The target was an Smr domain-containing protein from Metamycoplasma.

Target sequence: MKFNFFPMVLDLHGYDVNSATAAILNALYEFKQDEYNNYFDIIVGIGSGIIRQITEDLLDKEGYYWKNIGNNLAKIRVFKK

Starting nanobody, numbered sequentially: QLQLVESGGGLVQPGGSLRLSCEASGFSISIYNVGWYRQAPGKQRELVAFITENGSTDYADSVKGRFTISRDNAKNTVYLQMNSLRPEDTAIYYCAAANFGSSRSSAYWGKGTPVTVSS

Computed backbone of the complex, before any changes:
Amino acid sequence: MKFNFFPMVLDLHGYDVNSATAAILNALYEFKQDEYNNYFDIIVGIGSGIIRQITEDLLDKEGYYWKNIGNNLAKIRVFKK
Amino acid sequence: QLQLVESGGGLVQPGGSLRLSCEASGFSISIYNVGWYRQAPGKQRELVAFITENGSTDYADSVKGRFTISRDNAKNTVYLQMNSLRPEDTAIYYCAAANFGSSRSSAYWGKGTPVTVSS
């Protein structure tokens, strides 16, 4: 029986646009190679919404299905293709 | 040389408190996400608390409001404050650290510290 492993979470608090973009792309590469998780979560914060917007745009450009999870707008769940 | 060491476990009465420590040796915990897991005899290991490198936290429903995970990067340590302990919290507690990324080859695991909650 396979134990579900360490949660894959990218926390973008404190990131600017350029660093968030680089971090998201790196996370997508690592997620693509992961054999244990069917999704990972991105914490985008509640601020001005700019990090959320670039995250959604980049996920769309890269062809990933995603959705908001929970009751707040701070977390985006990204699913395997 | 690279390791996580848990400490602070022991025997405590129901309603009591314990503070577990997870100290990293040979690497900096500051760039890692860290989780506390527990495993009771005959049960699967479960994640009870999780903290990101940037300090965001999440908890299993069974421990929300009673357990608090925190990090002190200057001491290279992550803590689990366990309050209002119940007999069902009895388990071996493990900490684990990983970067973003998913493979077991990138995760460090401690050896565990036992916690017994009993009258």
């Amino acid at each position: 029986m396979k134990f579900n492993f360490f949660p894959m979470v990218l926390d973008l608090h404190g990131y600017d646009v350029n660093s968030a973009t680089a971090a998201i792309l790196n996370a997508l590469y690592e997620f693509k190679q992961d054999e244990y998780n069917n999704y990972f979560d991105i914490i985008v914060g509640i601020g001005s919404g700019i990090i959320r917007q670039i995250t959604e745009d980049l996920l769309d450009k890269e062809g990933y299905y995603w959705k908001n999870i929970g009751n707040n707008l701070a977390k985006i769940r990204v699913f395997k293709k | 040389q690279l390791q996580l060491v848990e400490s602070g476990g022991g025997l405590v009465q129901p309603g009591g408190s314990l503070r577990l420590s997870c100290e990293a040796s040979g690497f900096s915990i500051s760039i890692y996400n860290v989780g506390w897991y527990r495993q009771a005899p005959g049960k699967q290991r479960e994640l009870v608390a999780f903290i990101t490198e940037n300090g965001s936290t999440d908890y299993a429903d069974s421990v929300k409001g009673r357990f608090t995970i925190s990090r002190d990067n200057a001491k290279n340590t992550v803590y689990l404050q366990m309050n209002s302990l119940r007999p069902e919290d009895t388990a071996i507690y493990y900490c684990a650290a990983a970067n973003f990324g998913s493979s077991r080859s990138s995760a460090y695991w401690g050896k565990g510290t036992p916690v017994t909650v009993s009258s």

All structures, and every verdict on whether a change strengthened, weakened or maintained binding, were computed rather than measured.

## Mutant 1: V34M

V34, in the binder's CDR1, only grazed target F6. V34M ranked worse than the starting design, which remained the template. Methionine made the same marginal contact, so the interface offered no explanation.

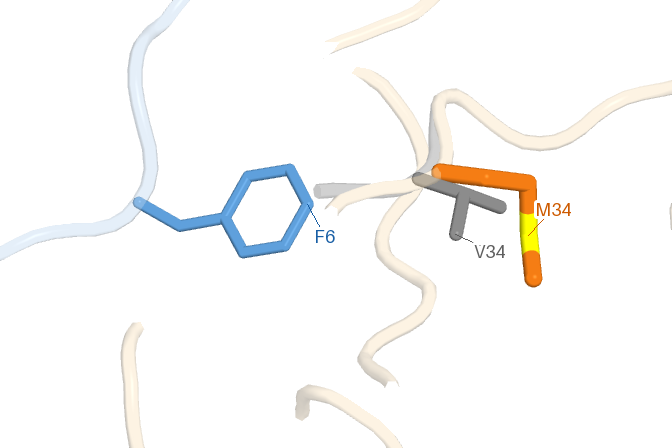
V34M beside target F6, with the old side chain gray, the new one orange and the target blue. In every panel, a dashed line is a polar contact in that particular model; a bond that most other predictions lack is treated as absent in the text.

## Mutant 2: S56Q

S56Q lengthened a CDR2 serine that hydrogen-bonded to target D11 and H13. The mutant ranked far worse and could not be placed reliably on the target. Glutamine probably carried its polar group too far out to preserve those bonds.

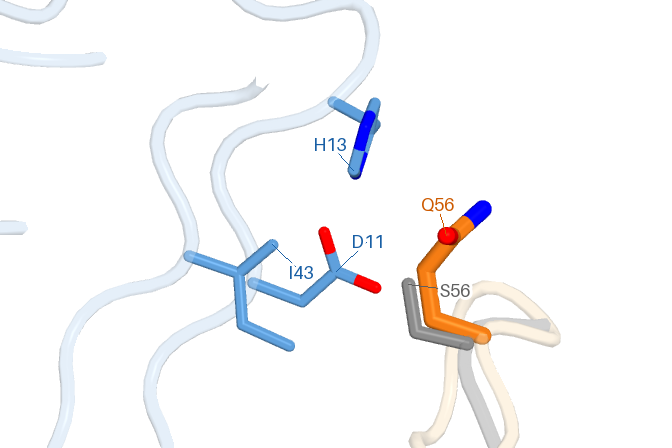
S56Q with target D11, H13 and I43.

## Mutant 3: N33S+F50M+E53K

In CDR1, N33 touched target F6 and hydrogen-bonded to the V9 backbone. In CDR2, F50 lay against target F6, P7 and V9, while E53 brushed target Y15. Changing all three ranked far worse. No convincing complex emerged, perhaps because the aromatic ring and backbone bond were sacrificed together.

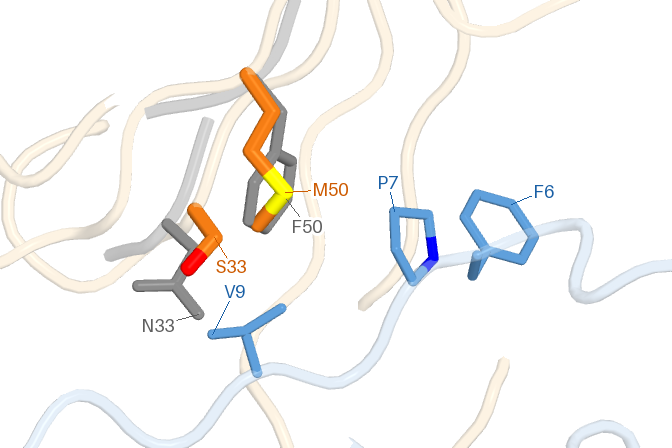
F50M and N33S with target F6, P7 and V9.

## Mutant 4: F50M+A98F+F100M

F50M returned with two CDR3 changes, at A98, which rested on target F6, and F100, which contacted target M8, A27 and F40. This combination ranked far worse, leaving the binding mode uncertain. Flexible methionines may have substituted poorly for flat rings, though no change was isolated.

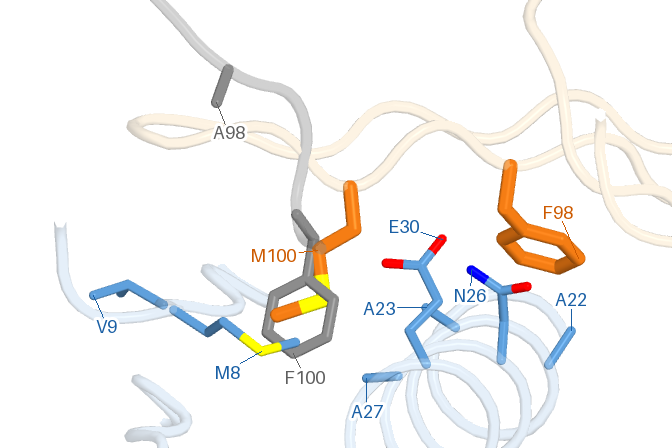
F100M and A98F near target M8, V9, A27 and E30.

## Mutant 5: S102Q

S102 in CDR3 made glancing contact with target E30. With glutamine there, the design ranked better and became the template. Q102 had no consistent partner, but neighboring S103 now leaned on target Y36, suggesting an indirect effect through loop shape.

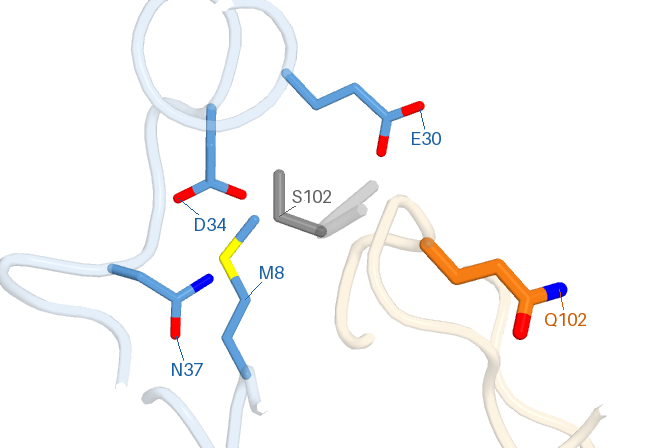
S102Q with target M8, E30, D34 and N37.

## Mutant 6: T52V

T52 in CDR2 sat against target D11 and hydrogen-bonded to it. T52V ranked far worse than the template, with no dependable placement. Valine has a methyl where threonine has a hydroxyl, so the missing bond was the likely cause.

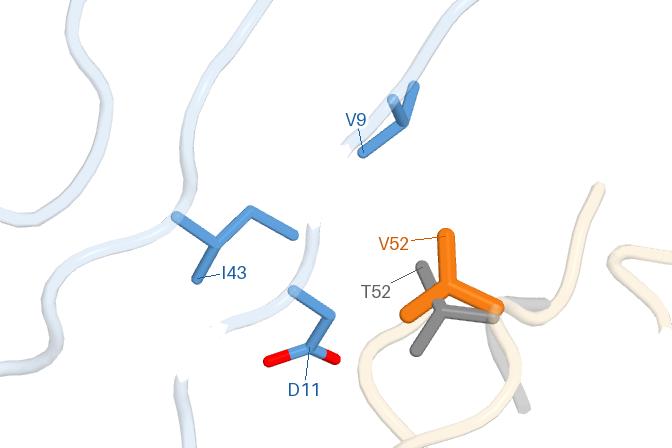
T52V, superimposed on the earlier pose, with target V9, D11 and I43.

## Mutant 7: A98S+G101T+R104S

Within CDR3, A98 touched target F6, the G101 backbone bonded to target E30, and R104 lay on target F5. The triple mutant ranked far worse.

S98 still touched F6, T101 met target L10, and S104 merely skimmed E30. The binder backbone at 100 and 101 now bonded to target N26, while S56 lost target H13 and S103 lost target Y36. The loop had apparently rearranged at the expense of other contacts.

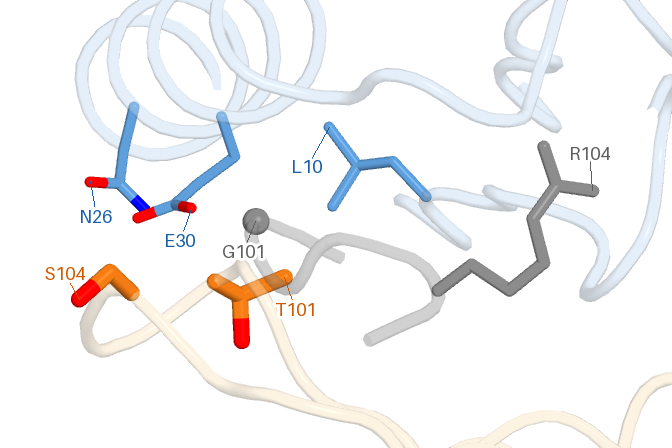
R104S and G101T with target L10, N26 and E30, the old binder superimposed on the new pose.

## Mutant 8: R104E

R104E reversed the charge of the CDR3 residue lying on target F5. It ranked worse. Glutamate still reached F5 and added target N4, so contacts alone did not explain the drop; an aromatic ring may simply have favored a cationic neighbor.

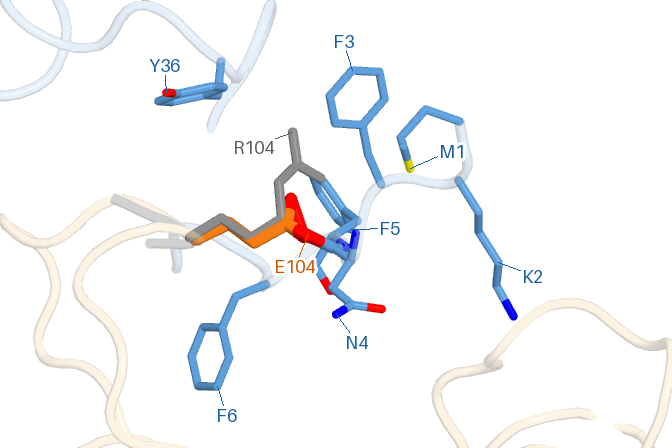
R104E with target residues including N4, F5, F6 and Y36.

## Mutant 9: T52V+S56F

These changes removed two CDR2 hydroxyls, both bonded to target D11 and that of S56 also to target H13. The pair ranked far worse and gave no trustworthy complex. Given mutant 6, T52V could have accounted for this alone.

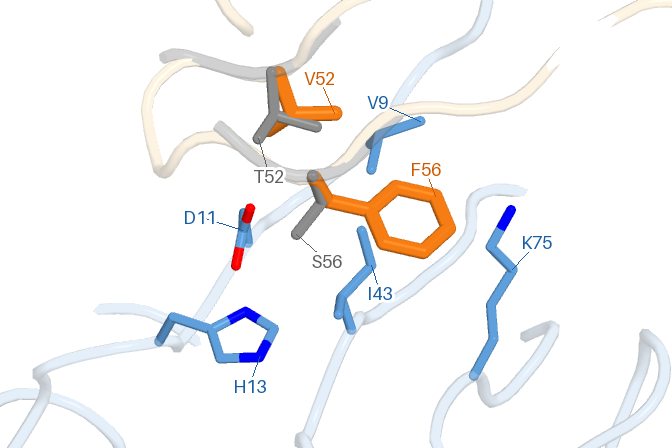
S56F and T52V, superimposed on the earlier pose, near target D11, H13, I43 and K75.

## Mutant 10: N54G+S56F

Here S56F accompanied a change at CDR2's N54, which touched target D11 and bonded to its backbone. The ranking was essentially unchanged, and the template was kept. G54 hardly reached D11, but F56 settled against target I43 and K75. Nonpolar contact seemingly compensated for the lost hydrogen bonds.

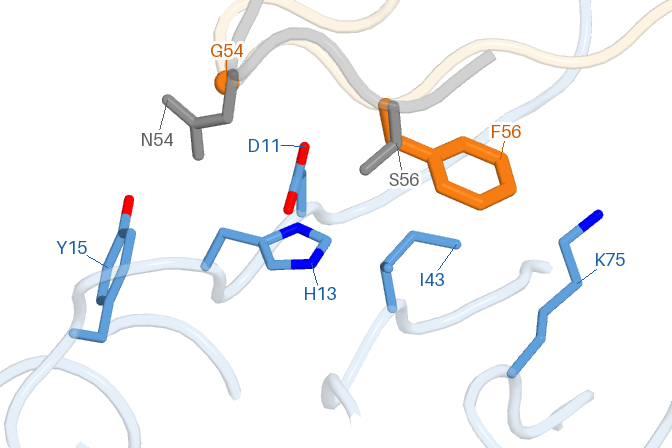
S56F and N54G near target D11, H13, I43 and K75.

## Mutant 11: E53V+A96F+F100K

E53 grazed target Y15, A96 in CDR3 touched target F6, and F100 nestled among target M8, V9, L10, A27, E30 and F40. Replacing them ranked far worse, and the binder's position became uncertain. Burying lysine in that largely hydrophobic pocket was a plausible cost, as was crowding at 96.

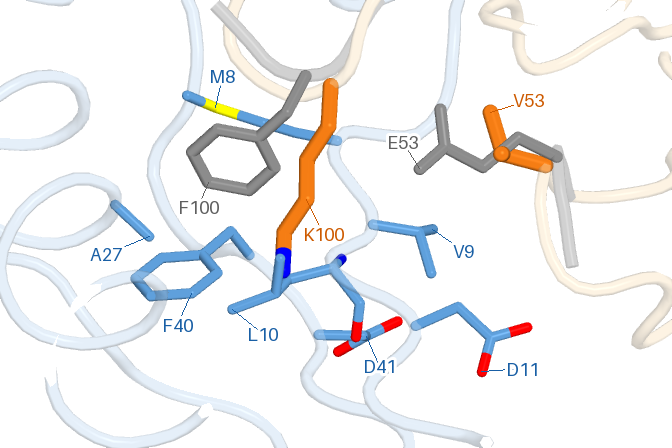
F100K and E53V, superimposed on the earlier pose, near target M8, L10, A27 and F40.

## Mutant 12: S56K+F100Y+R104Y

This mutant altered the serine bonded to target D11 and H13, the pocket-filling phenylalanine, and the arginine on target F5. It ranked far worse. Without a reliable complex, the lost serine bonds, a buried tyrosine hydroxyl and the missing arginine all remained possible causes.

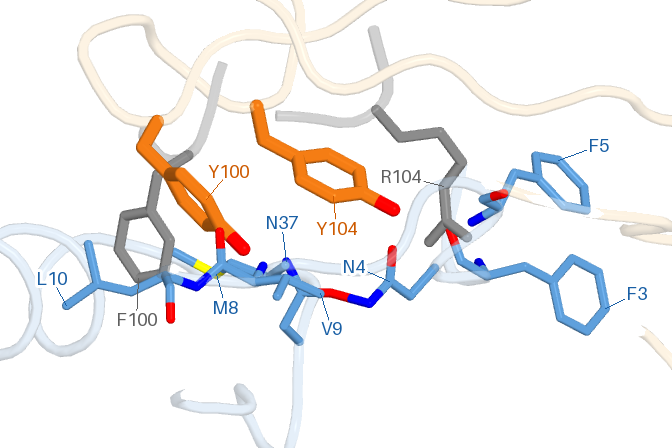
F100Y and R104Y, superimposed on the earlier pose, near target F5, M8, V9 and L10.

## Mutant 13: E53L+G55N+A97V

E53 and G55 in CDR2 and A97 in CDR3 lightly touched target Y15, D11 and F6, respectively. Together the changes ranked far worse, with no clear binding mode. Such faint contacts explained little; the binder's own loop conformations may have suffered.

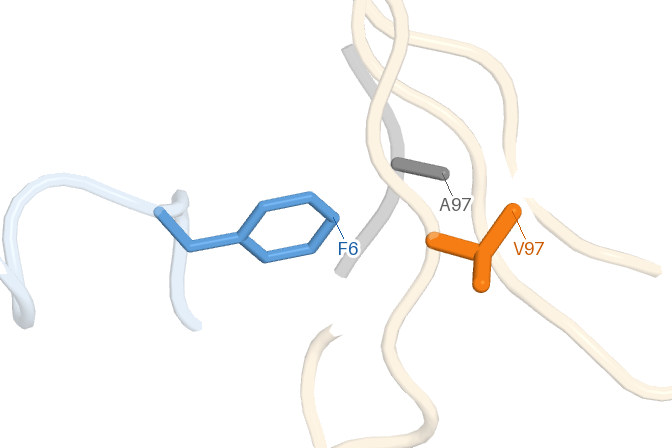
A97V beside target F6.

## Mutant 14: T52S+A98S+R104S

Serines replaced T52, A98 and R104, which contacted target D11, F6 and F5, respectively. The result ranked far worse. S52 and S98 kept their partners, but S104 disengaged and the binder shifted. Its R45 gained target F3, while Y37 lost target F5 and S103 lost target Y36. Mutant 7 shared A98S+R104S, casting suspicion on that pair.

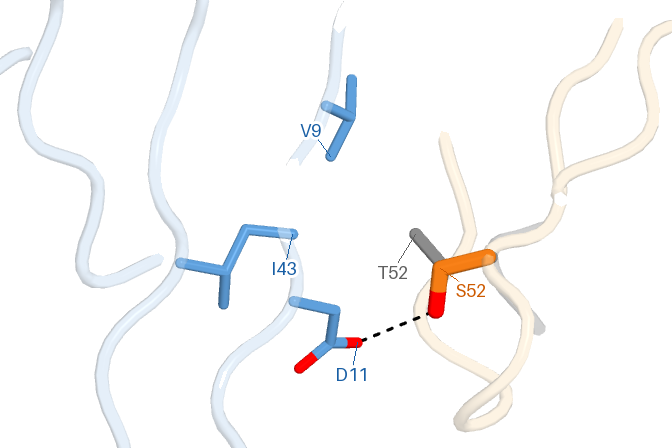
T52S with target V9, D11 and I43.

## Mutant 15: S56D

S56D put a carboxylate where serine had bonded to target D11 and H13. This ranked far worse, and no credible arrangement was found. Repulsion from D11 was a reasonable explanation, although neutral glutamine's poor showing suggested that geometry also mattered.

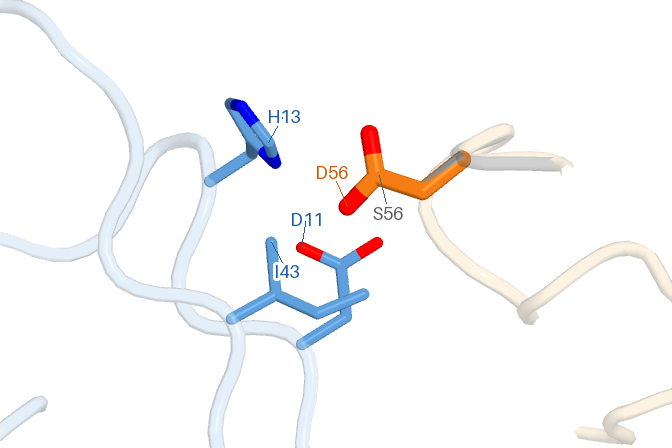
S56D, superimposed on the earlier pose, with target D11, H13 and I43.

## Mutant 16: T52V+A98W

T52V removed a hydroxyl bonded to target D11, while A98W greatly enlarged a side chain touching target F6. The double mutant ranked better and took over as the template.

V52 rested on target V9, and W98 covered target F6 and P7 while bonding to the P7 backbone. Binder L47 and F50 gained target F3, and the S56 backbone bonded to D11. In exchange, binder N33 and F50 left F6, and N33 lost its V9 bond. Since T52V alone had ranked far worse, tryptophan made the difference, probably by supplying an anchor that made the hydroxyl dispensable.

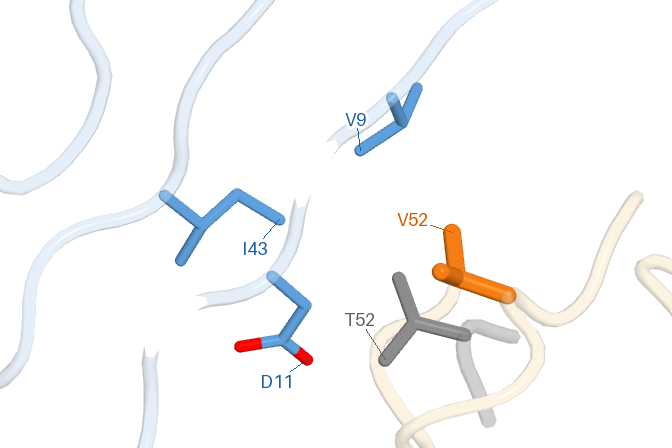
T52V with target V9, D11 and I43.

## Mutant 17: E53N+N54G+S56F

In the new template's CDR2, E53 had no regular partner, N54 bonded to the backbone of target D11 and H13, and S56 bonded to D11. These changes ranked better, and all were carried forward.

N53 remained free and G54 only brushed D11, but F56 spread across target V9, D11, I43 and K75 while retaining the backbone bond to D11. N54G+S56F had been neutral earlier, so the gain could have reflected either E53N or a better seat for the ring after T52V+A98W.

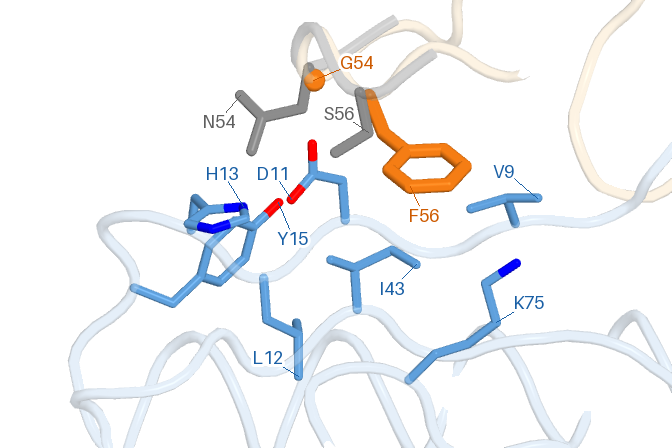
S56F and N54G near target V9, D11, H13, I43 and K75.

## Mutant 18: F56S+W98S+Q102S

Serine replaced F56 on the target's I43 patch, W98 on target F6 and P7, and the unengaged Q102. Against the template, this ranked far worse.

S56 scarcely reached I43, S98 touched only F6, and S102 grazed target N26. The binder moved: N33 regained target V9, F50 regained F6 and V52 met I43, but L47, F50 and D58 all lost target F3. Removing both aromatic anchors was the likeliest cause.

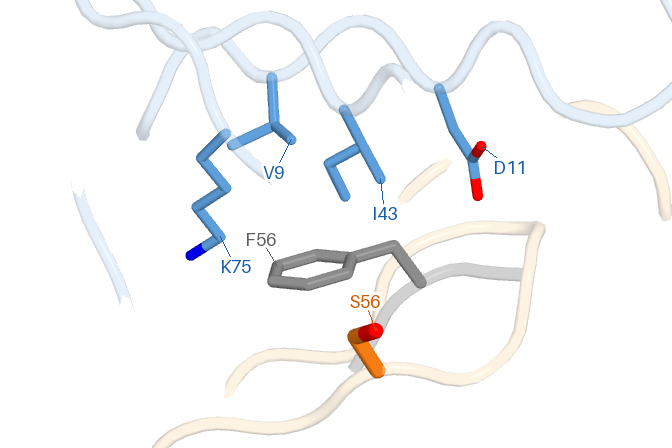
F56S with target V9, D11, I43 and K75.

## What the predictions favored

The best design was mutant 17, carrying T52V+E53N+N54G+S56F+A98W+S102Q. It ranked far better than the start, and its interface was predicted with confidence.

Final sequence: QLQLVESGGGLVQPGGSLRLSCEASGFSISIYNVGWYRQAPGKQRELVAFIVNGGFTDYADSVKGRFTISRDNAKNTVYLQMNSLRPEDTAIYYCAAWNFGQSRSSAYWGKGTPVTVSS

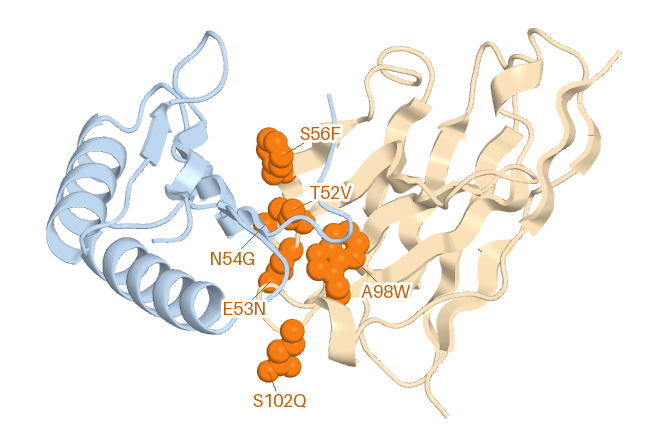
The final complex, with the target pale blue, the binder pale orange and side chains differing from the start as orange spheres.

The predictions favored aromatic side chains along the target's N-terminal stretch and the adjoining hydrophobic surface. Binder F50 covered target F3, P7 and V9; F56 reached target I43 and K75; W98 covered target F6 and P7; and F100 filled the pocket around target M8, L10, A27 and F40. The binder's Y37, L47, V52 and W109 extended this nonpolar contact. Polar support came from backbone hydrogen bonds and a salt bridge between binder D58 and target K75. In CDR3, glutamine was preferred to serine at 102, and arginine to glutamate at 104.

They disfavored methionine at binder position 34, glutamine or aspartate at 56, and giving up hydrogen bonds to target D11 without compensating aromatic contact. Every mutant that replaced F50 or F100, or put serine at 98, also ranked far worse, although those changes were only tried alongside others.